# Side-chain changes in a minibinder against a halobacterial peroxiredoxin

The target was a thioredoxin-dependent peroxiredoxin from Halobacteria, possibly a single domain of the full protein.

Target sequence: MTLDEGSDAPTVTAPNQDGEAVSLEFDEPTVVYFYPKDDTPGCTIEANQFQREYETYRDAGVDVYGVSRDDVDSHDSFCQQEGLEFDLLADPDAEIADAFDVELRDSGVTTRTTFFLADGEVKAVYESVDPDGHARDILLDALDDGLVSLPE

Starting minibinder, 74 residues: PEELLRALRRLYRERPSDDVYNAIEIVRLMVEEPDAAKGEDWVLRFFIRYYLGDDPTYEELRRLIREFIREYGQ

The site combined helical and loop surfaces of the target. P41, G42, I45 and P131 offered a largely nonpolar patch, bordered by the charged R112 and D132, while a loop presented R105, D106 and S107.

In the starting binder, N22 and I26 of helix 2 rested against target P41. The following loop used D35, A36 and K38 to hydrogen-bond with the target loop. Binder helix 3 laid W42, V43 and F46 over the nonpolar patch, with salt bridges from E40 and R49 on either side.

All structures here were modeled, so every effect on binding is a prediction rather than a measurement. Each variant was made from, and compared with, the best design up to that point, called the template.

## Variant 1: W42I

W42I was predicted to be strongly deleterious. In helix 3, the tryptophan had lain against target G42, I45, P131 and D132, and with isoleucine the binder could not be placed reliably. Isoleucine is also hydrophobic, but its short, branched side chain probably could not cover the same surface as the broad indole ring.

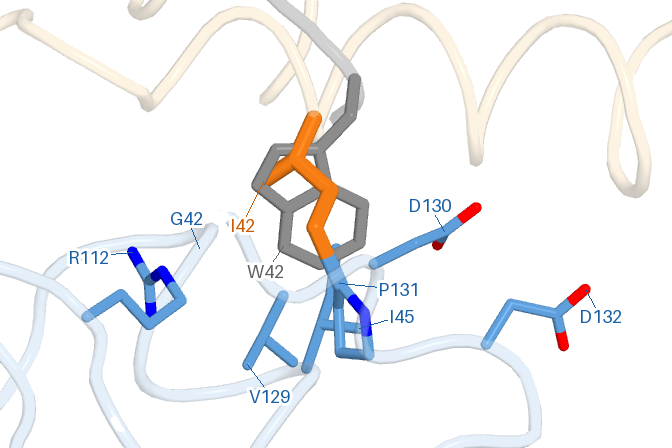
W42I, with the old side chain in gray, the new one in orange, and target residues including G42, I45, P131 and D132 in blue. In every panel, a dashed line is a polar contact in that particular model; some don't hold up in repeat predictions, and the text doesn't count them.

## Variant 2: N22Y

The N22Y variant was predicted to bind worse. The helix 2 asparagine had rested on target P41, whereas tyrosine left the binding arrangement uncertain. Aromatic rings often stack well on proline, but this position may have lacked room for one.

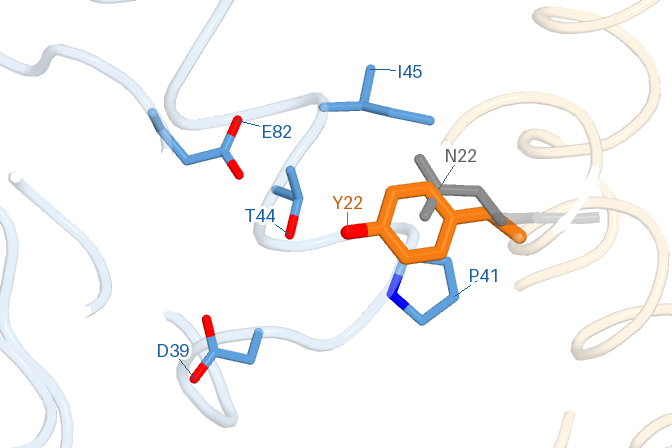
N22Y beside target P41, T44, I45 and E82.

## Variant 3: I26T

I26T was expected to help greatly, and this variant became the template. Isoleucine in helix 2 had pressed against target P41, which the smaller, more polar threonine only grazed. Reduced contact does not by itself explain the gain, although trimming the side chain may have let the rest of the interface settle more comfortably.

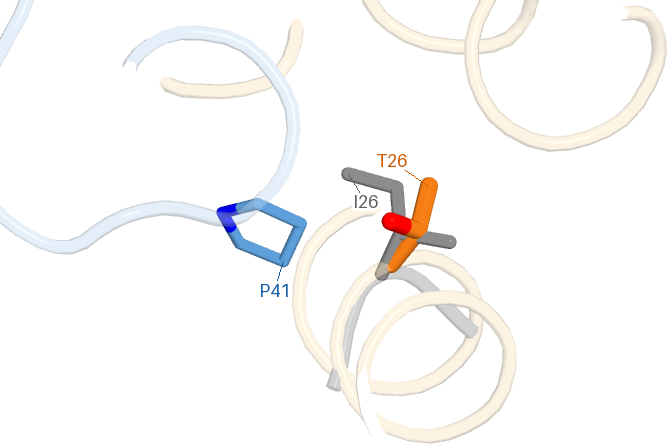
I26T next to target P41.

## Variant 4: A36R

A36R, in the binder loop, was predicted to be very harmful. Alanine had made a backbone hydrogen bond to target R105, and the arginine variant gave no dependable model of the complex. A long, positive side chain may have been unwelcome near target K37 and R105, both also positive.

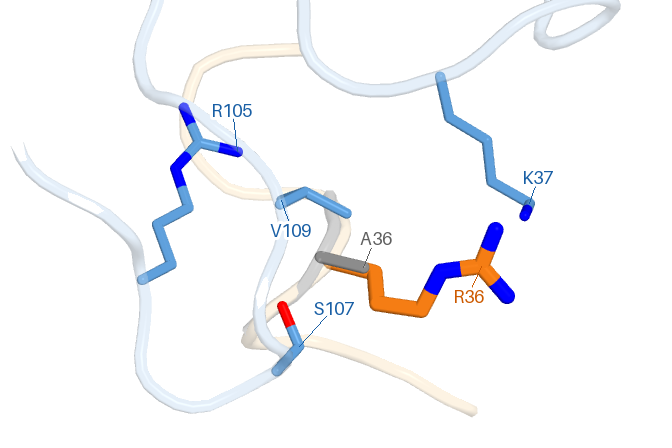
A36R laid onto the earlier design's pose, with target K37, R105, S107 and V109.

## Variant 5: E40D

With E40D, the binder was predicted to bind much more weakly. Both the old glutamate and the new aspartate formed a salt bridge from helix 3 to target R112, so the contacts did not account for the loss. Aspartate is one methylene shorter and perhaps kept the pairing only at a cost in geometry.

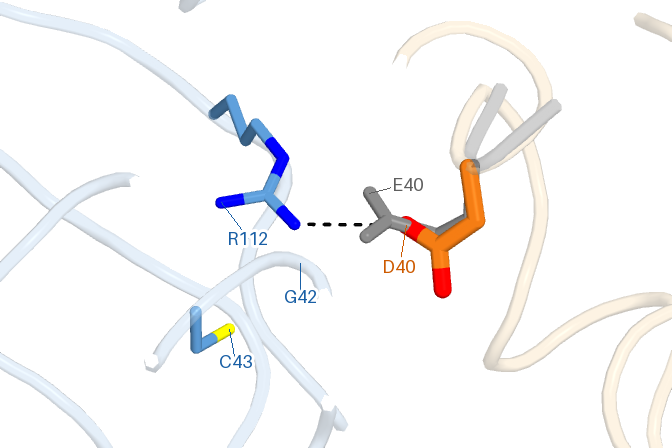
E40D with target G42, C43 and R112.

## Variant 6: W42I

W42I, now made on the template carrying T26, was again expected to hurt badly. Tryptophan had still covered target G42, I45, P131 and D132, and isoleucine again left the binder's placement unresolved. The gain in helix 2 evidently had not made the large ring dispensable.

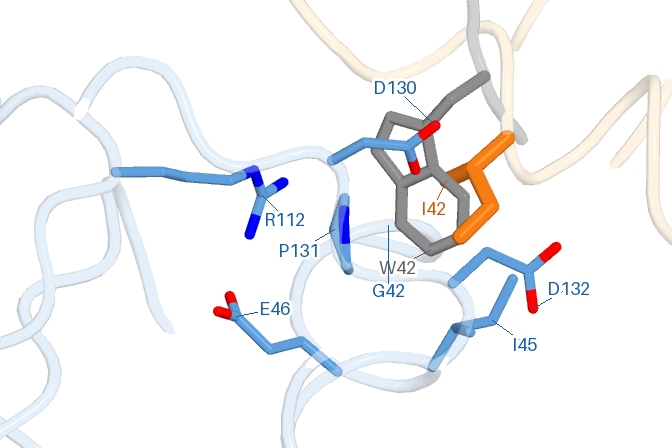
W42I among target G42, I45, R112, P131 and D132.

## Variant 7: V43I

V43I was predicted to be highly deleterious. The helix 3 valine had sat against target P41 and I45, but no trustworthy bound arrangement emerged with isoleucine. Because the change added only one methylene, the result suggested a snug fit with little spare volume.

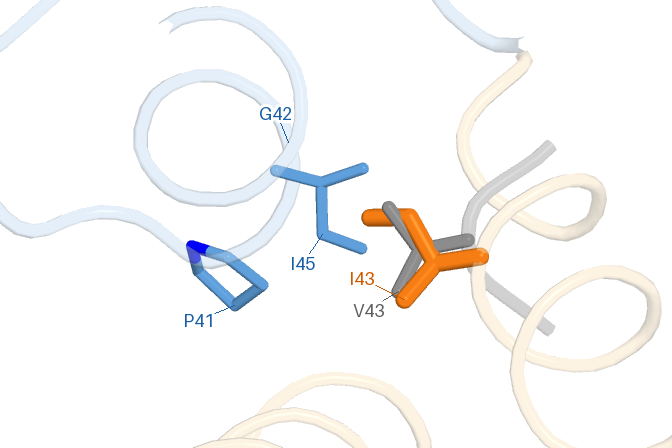
V43I near target P41, G42 and I45.

## Variant 8: D35I

The D35I variant was predicted to bind far worse. This loop aspartate had lain against target D106 and S107, hydrogen-bonding to the backbone of both and making a further hydrogen bond to S107. With isoleucine, whose side chain can form none of these bonds, the binding mode was uncertain. Those bonds apparently outweighed any repulsion between binder D35 and target D106.

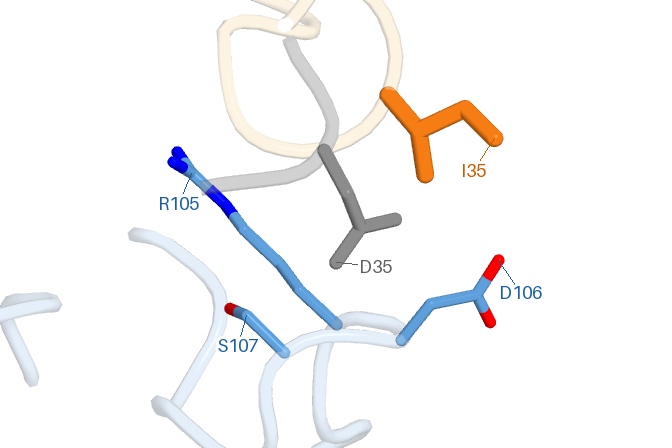
D35I with target R105, D106 and S107.

## Variant 9: D18R

D18R was predicted to be beneficial and joined I26T in the template. The helix 2 aspartate had made no consistent contact with the target, while arginine formed a salt bridge with target E82. Greater length and reversed charge probably let an idle position reach an acidic partner.

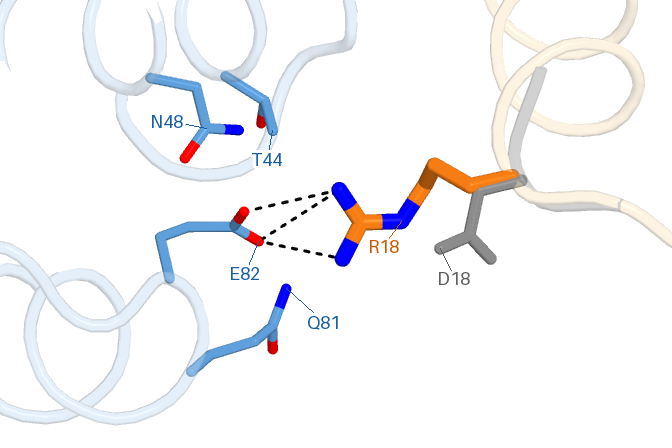
D18R near target T44, N48, Q81 and E82.

## Variant 10: W42M

W42M was expected to hurt severely. Tryptophan's contacts with target G42, I45, P131 and D132 gave way to a complex that could not be modeled with confidence. Methionine is longer and more flexible than isoleucine, yet it seemed no substitute for a flat, rigid ring.

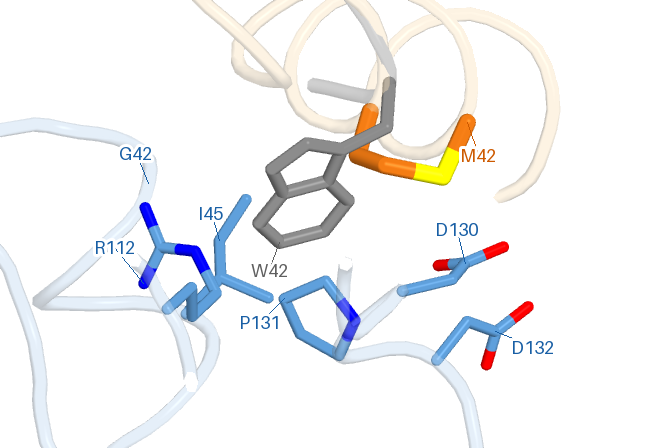
W42M facing target G42, I45, P131 and D132.

## Variant 11: A36S

A36S was predicted to be neutral, and the template kept alanine. In this template, A36 only brushed target R105, S107 and V109, while serine made a backbone hydrogen bond to R105. That bond needed no particular side chain, and the small hydroxyl apparently added little.

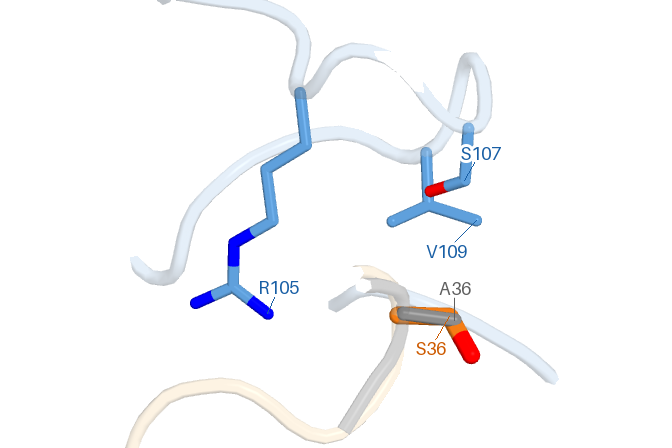
A36S beside target R105, S107 and V109.

## Variant 12: D35N

The D35N variant was predicted to bind much more weakly. Aspartate's hydrogen bonds to target D106 and S107 disappeared, leaving asparagine in glancing contact with target R105 and S107. Binder L29 also lost its contact with target T40. Since the two side chains are nearly the same size, the carboxylate itself probably mattered, as a strong hydrogen-bond acceptor.

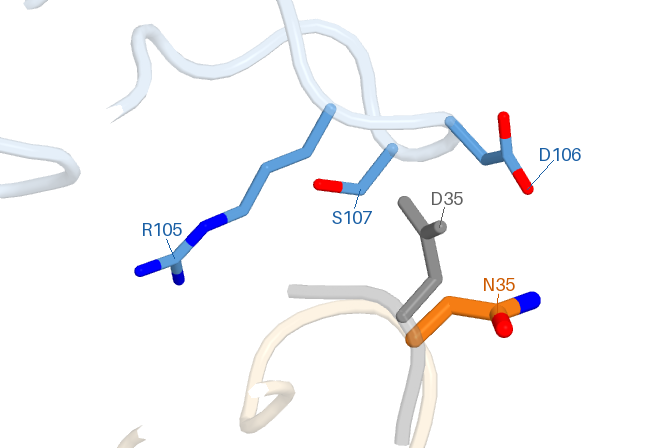
D35N alongside target R105, D106 and S107.

## Variant 13: K38E

K38E, a charge reversal in the binder loop, was predicted to be harmful. Like lysine, glutamate leaned on target R105 and made a backbone hydrogen bond to it, but the opposite charges produced no salt bridge. Elsewhere, binder L29 came away from target T40, hinting at a shift in fit that the local contacts did not reveal.

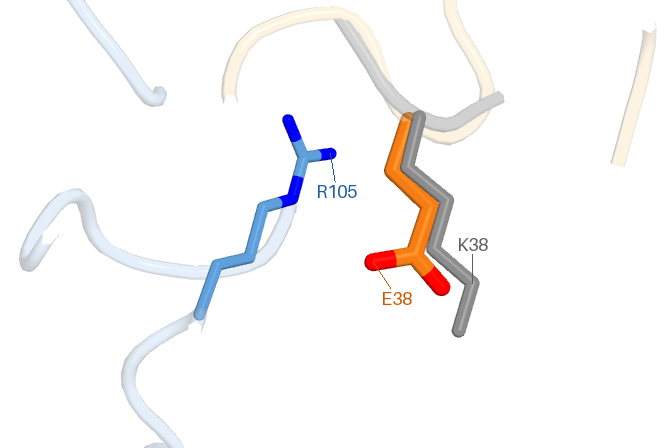
K38E next to target R105.

## Variant 14: W42N

With W42N, the binder was predicted to bind far worse. Tryptophan had spanned target G42, I45, P131 and D132, whereas the asparagine variant had no well-defined position on the target. A small polar amide presumably offered neither the area nor the hydrophobic character that this patch favored.

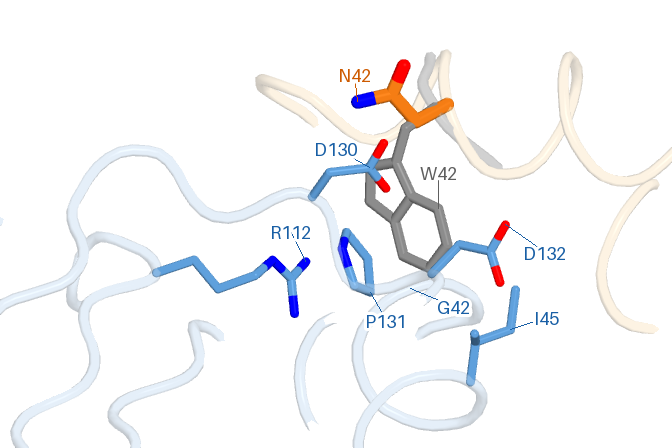
W42N with target G42, I45, P131 and D132.

## Variant 15: N22R

N22R was predicted to be strongly deleterious. Arginine kept asparagine's contact with target P41, added one with I45 and formed a salt bridge with E82, so the contacts alone did not explain the result. It may have competed with binder R18 for target E82, although excess bulk would fit both this outcome and that of N22Y.

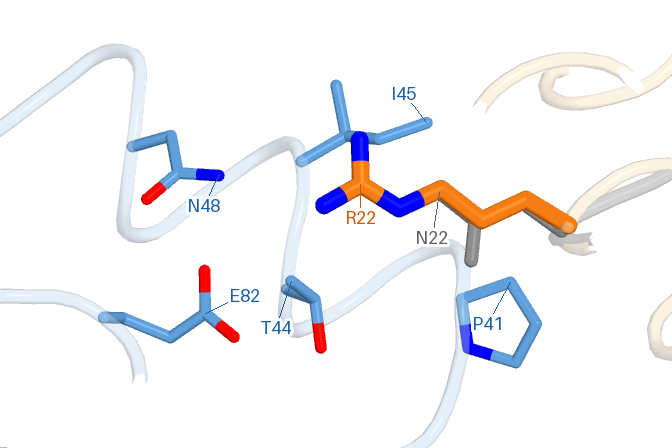
N22R among target P41, I45, N48 and E82.

## Variant 16: D35Q

D35Q was expected to hurt greatly. Where aspartate had hydrogen-bonded to target D106 and S107, glutamine found no lasting contact. Packing was also lost between binder L29 and target T40, and between binder K38 and target R105. The longer, neutral amide seemed unable to hold the binder loop in place.

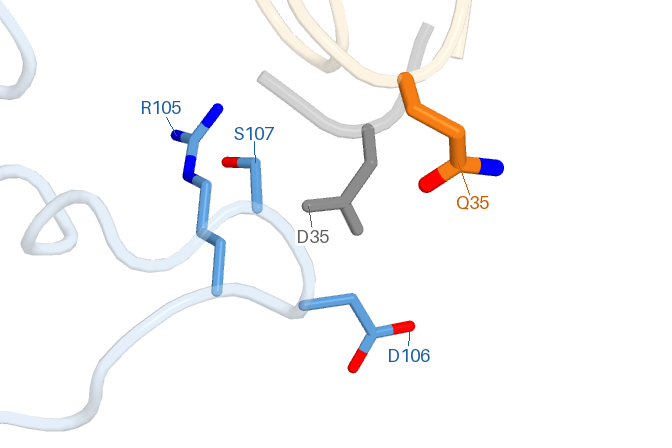
D35Q near target R105, D106 and S107.

## Variant 17: A36L

The A36L variant was predicted to bind more tightly and became the template. Alanine had only skimmed target R105, S107 and V109. Leucine nestled against target K37 and V109 and made a backbone hydrogen bond to R105, and binder D35 gained such a bond too. Leucine probably supplied nonpolar surface for the valine and the lysine's hydrocarbon stem, with more reach than serine and without arginine's charge.

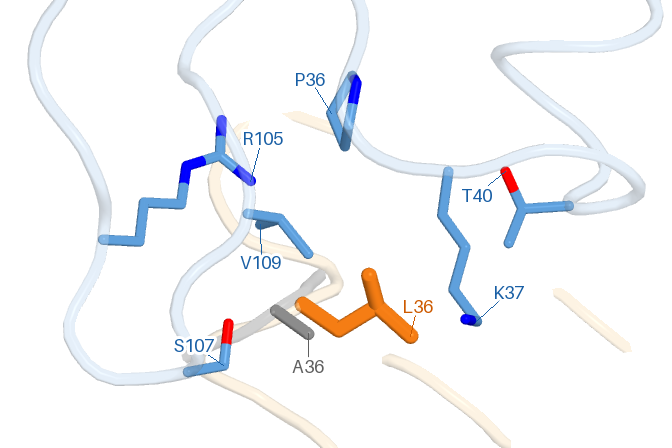
A36L among target P36, K37, T40, R105 and V109.

## Variant 18: D35M

D35M was predicted to be harmful and was not kept. Methionine still lay against target D106 and S107 but lost aspartate's hydrogen bonds to them and to R105. A regained salt bridge between binder E40 and target R105 apparently did not compensate. The penalty was milder than for other replacements of D35, perhaps because packing survived, though the template also differed.

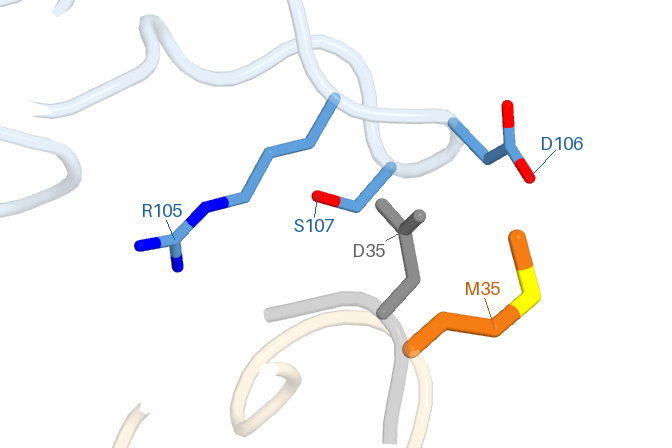
D35M beside target R105, D106 and S107.

## The final design

The best design carried D18R/I26T/A36L and was predicted to bind far better than the starting binder, with a confidently modeled interface.

Final sequence: PEELLRALRRLYRERPSRDVYNAIETVRLMVEEPDLAKGEDWVLRFFIRYYLGDDPTYEELRRLIREFIREYGQ

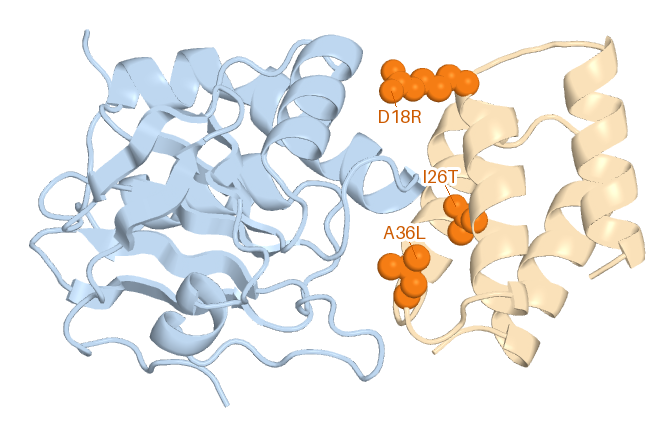
The whole final complex, with the target in pale blue, the binder in pale orange, and the side chains changed by D18R/I26T/A36L as orange spheres.

## What this target wants from a binder

The predictions favored a close fit between binder helix 3 and the target's nonpolar patch. Position 42 called for the broad ring of tryptophan, which isoleucine, methionine and asparagine could not replace, and position 43 preferred valine to the larger isoleucine. At position 40, the full length of glutamate was favored opposite target R112. Binder F46 contacted target I45 and D132, and binder R49 and Y50 made polar contacts with D132, but these three were never varied.

In the binder loop, the models favored aspartate at position 35 for hydrogen bonding to target D106 and S107, despite the nearby like charge. Amides and hydrophobic residues were both disfavored there. Position 36 did best with nonpolar leucine against target K37 and V109 and poorly with arginine, while position 38 preferred lysine to glutamate.

Along binder helix 2, the predictions favored compact, polar side chains near target P41, namely asparagine at 22 and threonine at 26, with arginine at 18 reaching target E82. They argued against bulk at position 22, even when it added contacts, and against assuming that conservative changes such as D35N, E40D or V43I would be harmless.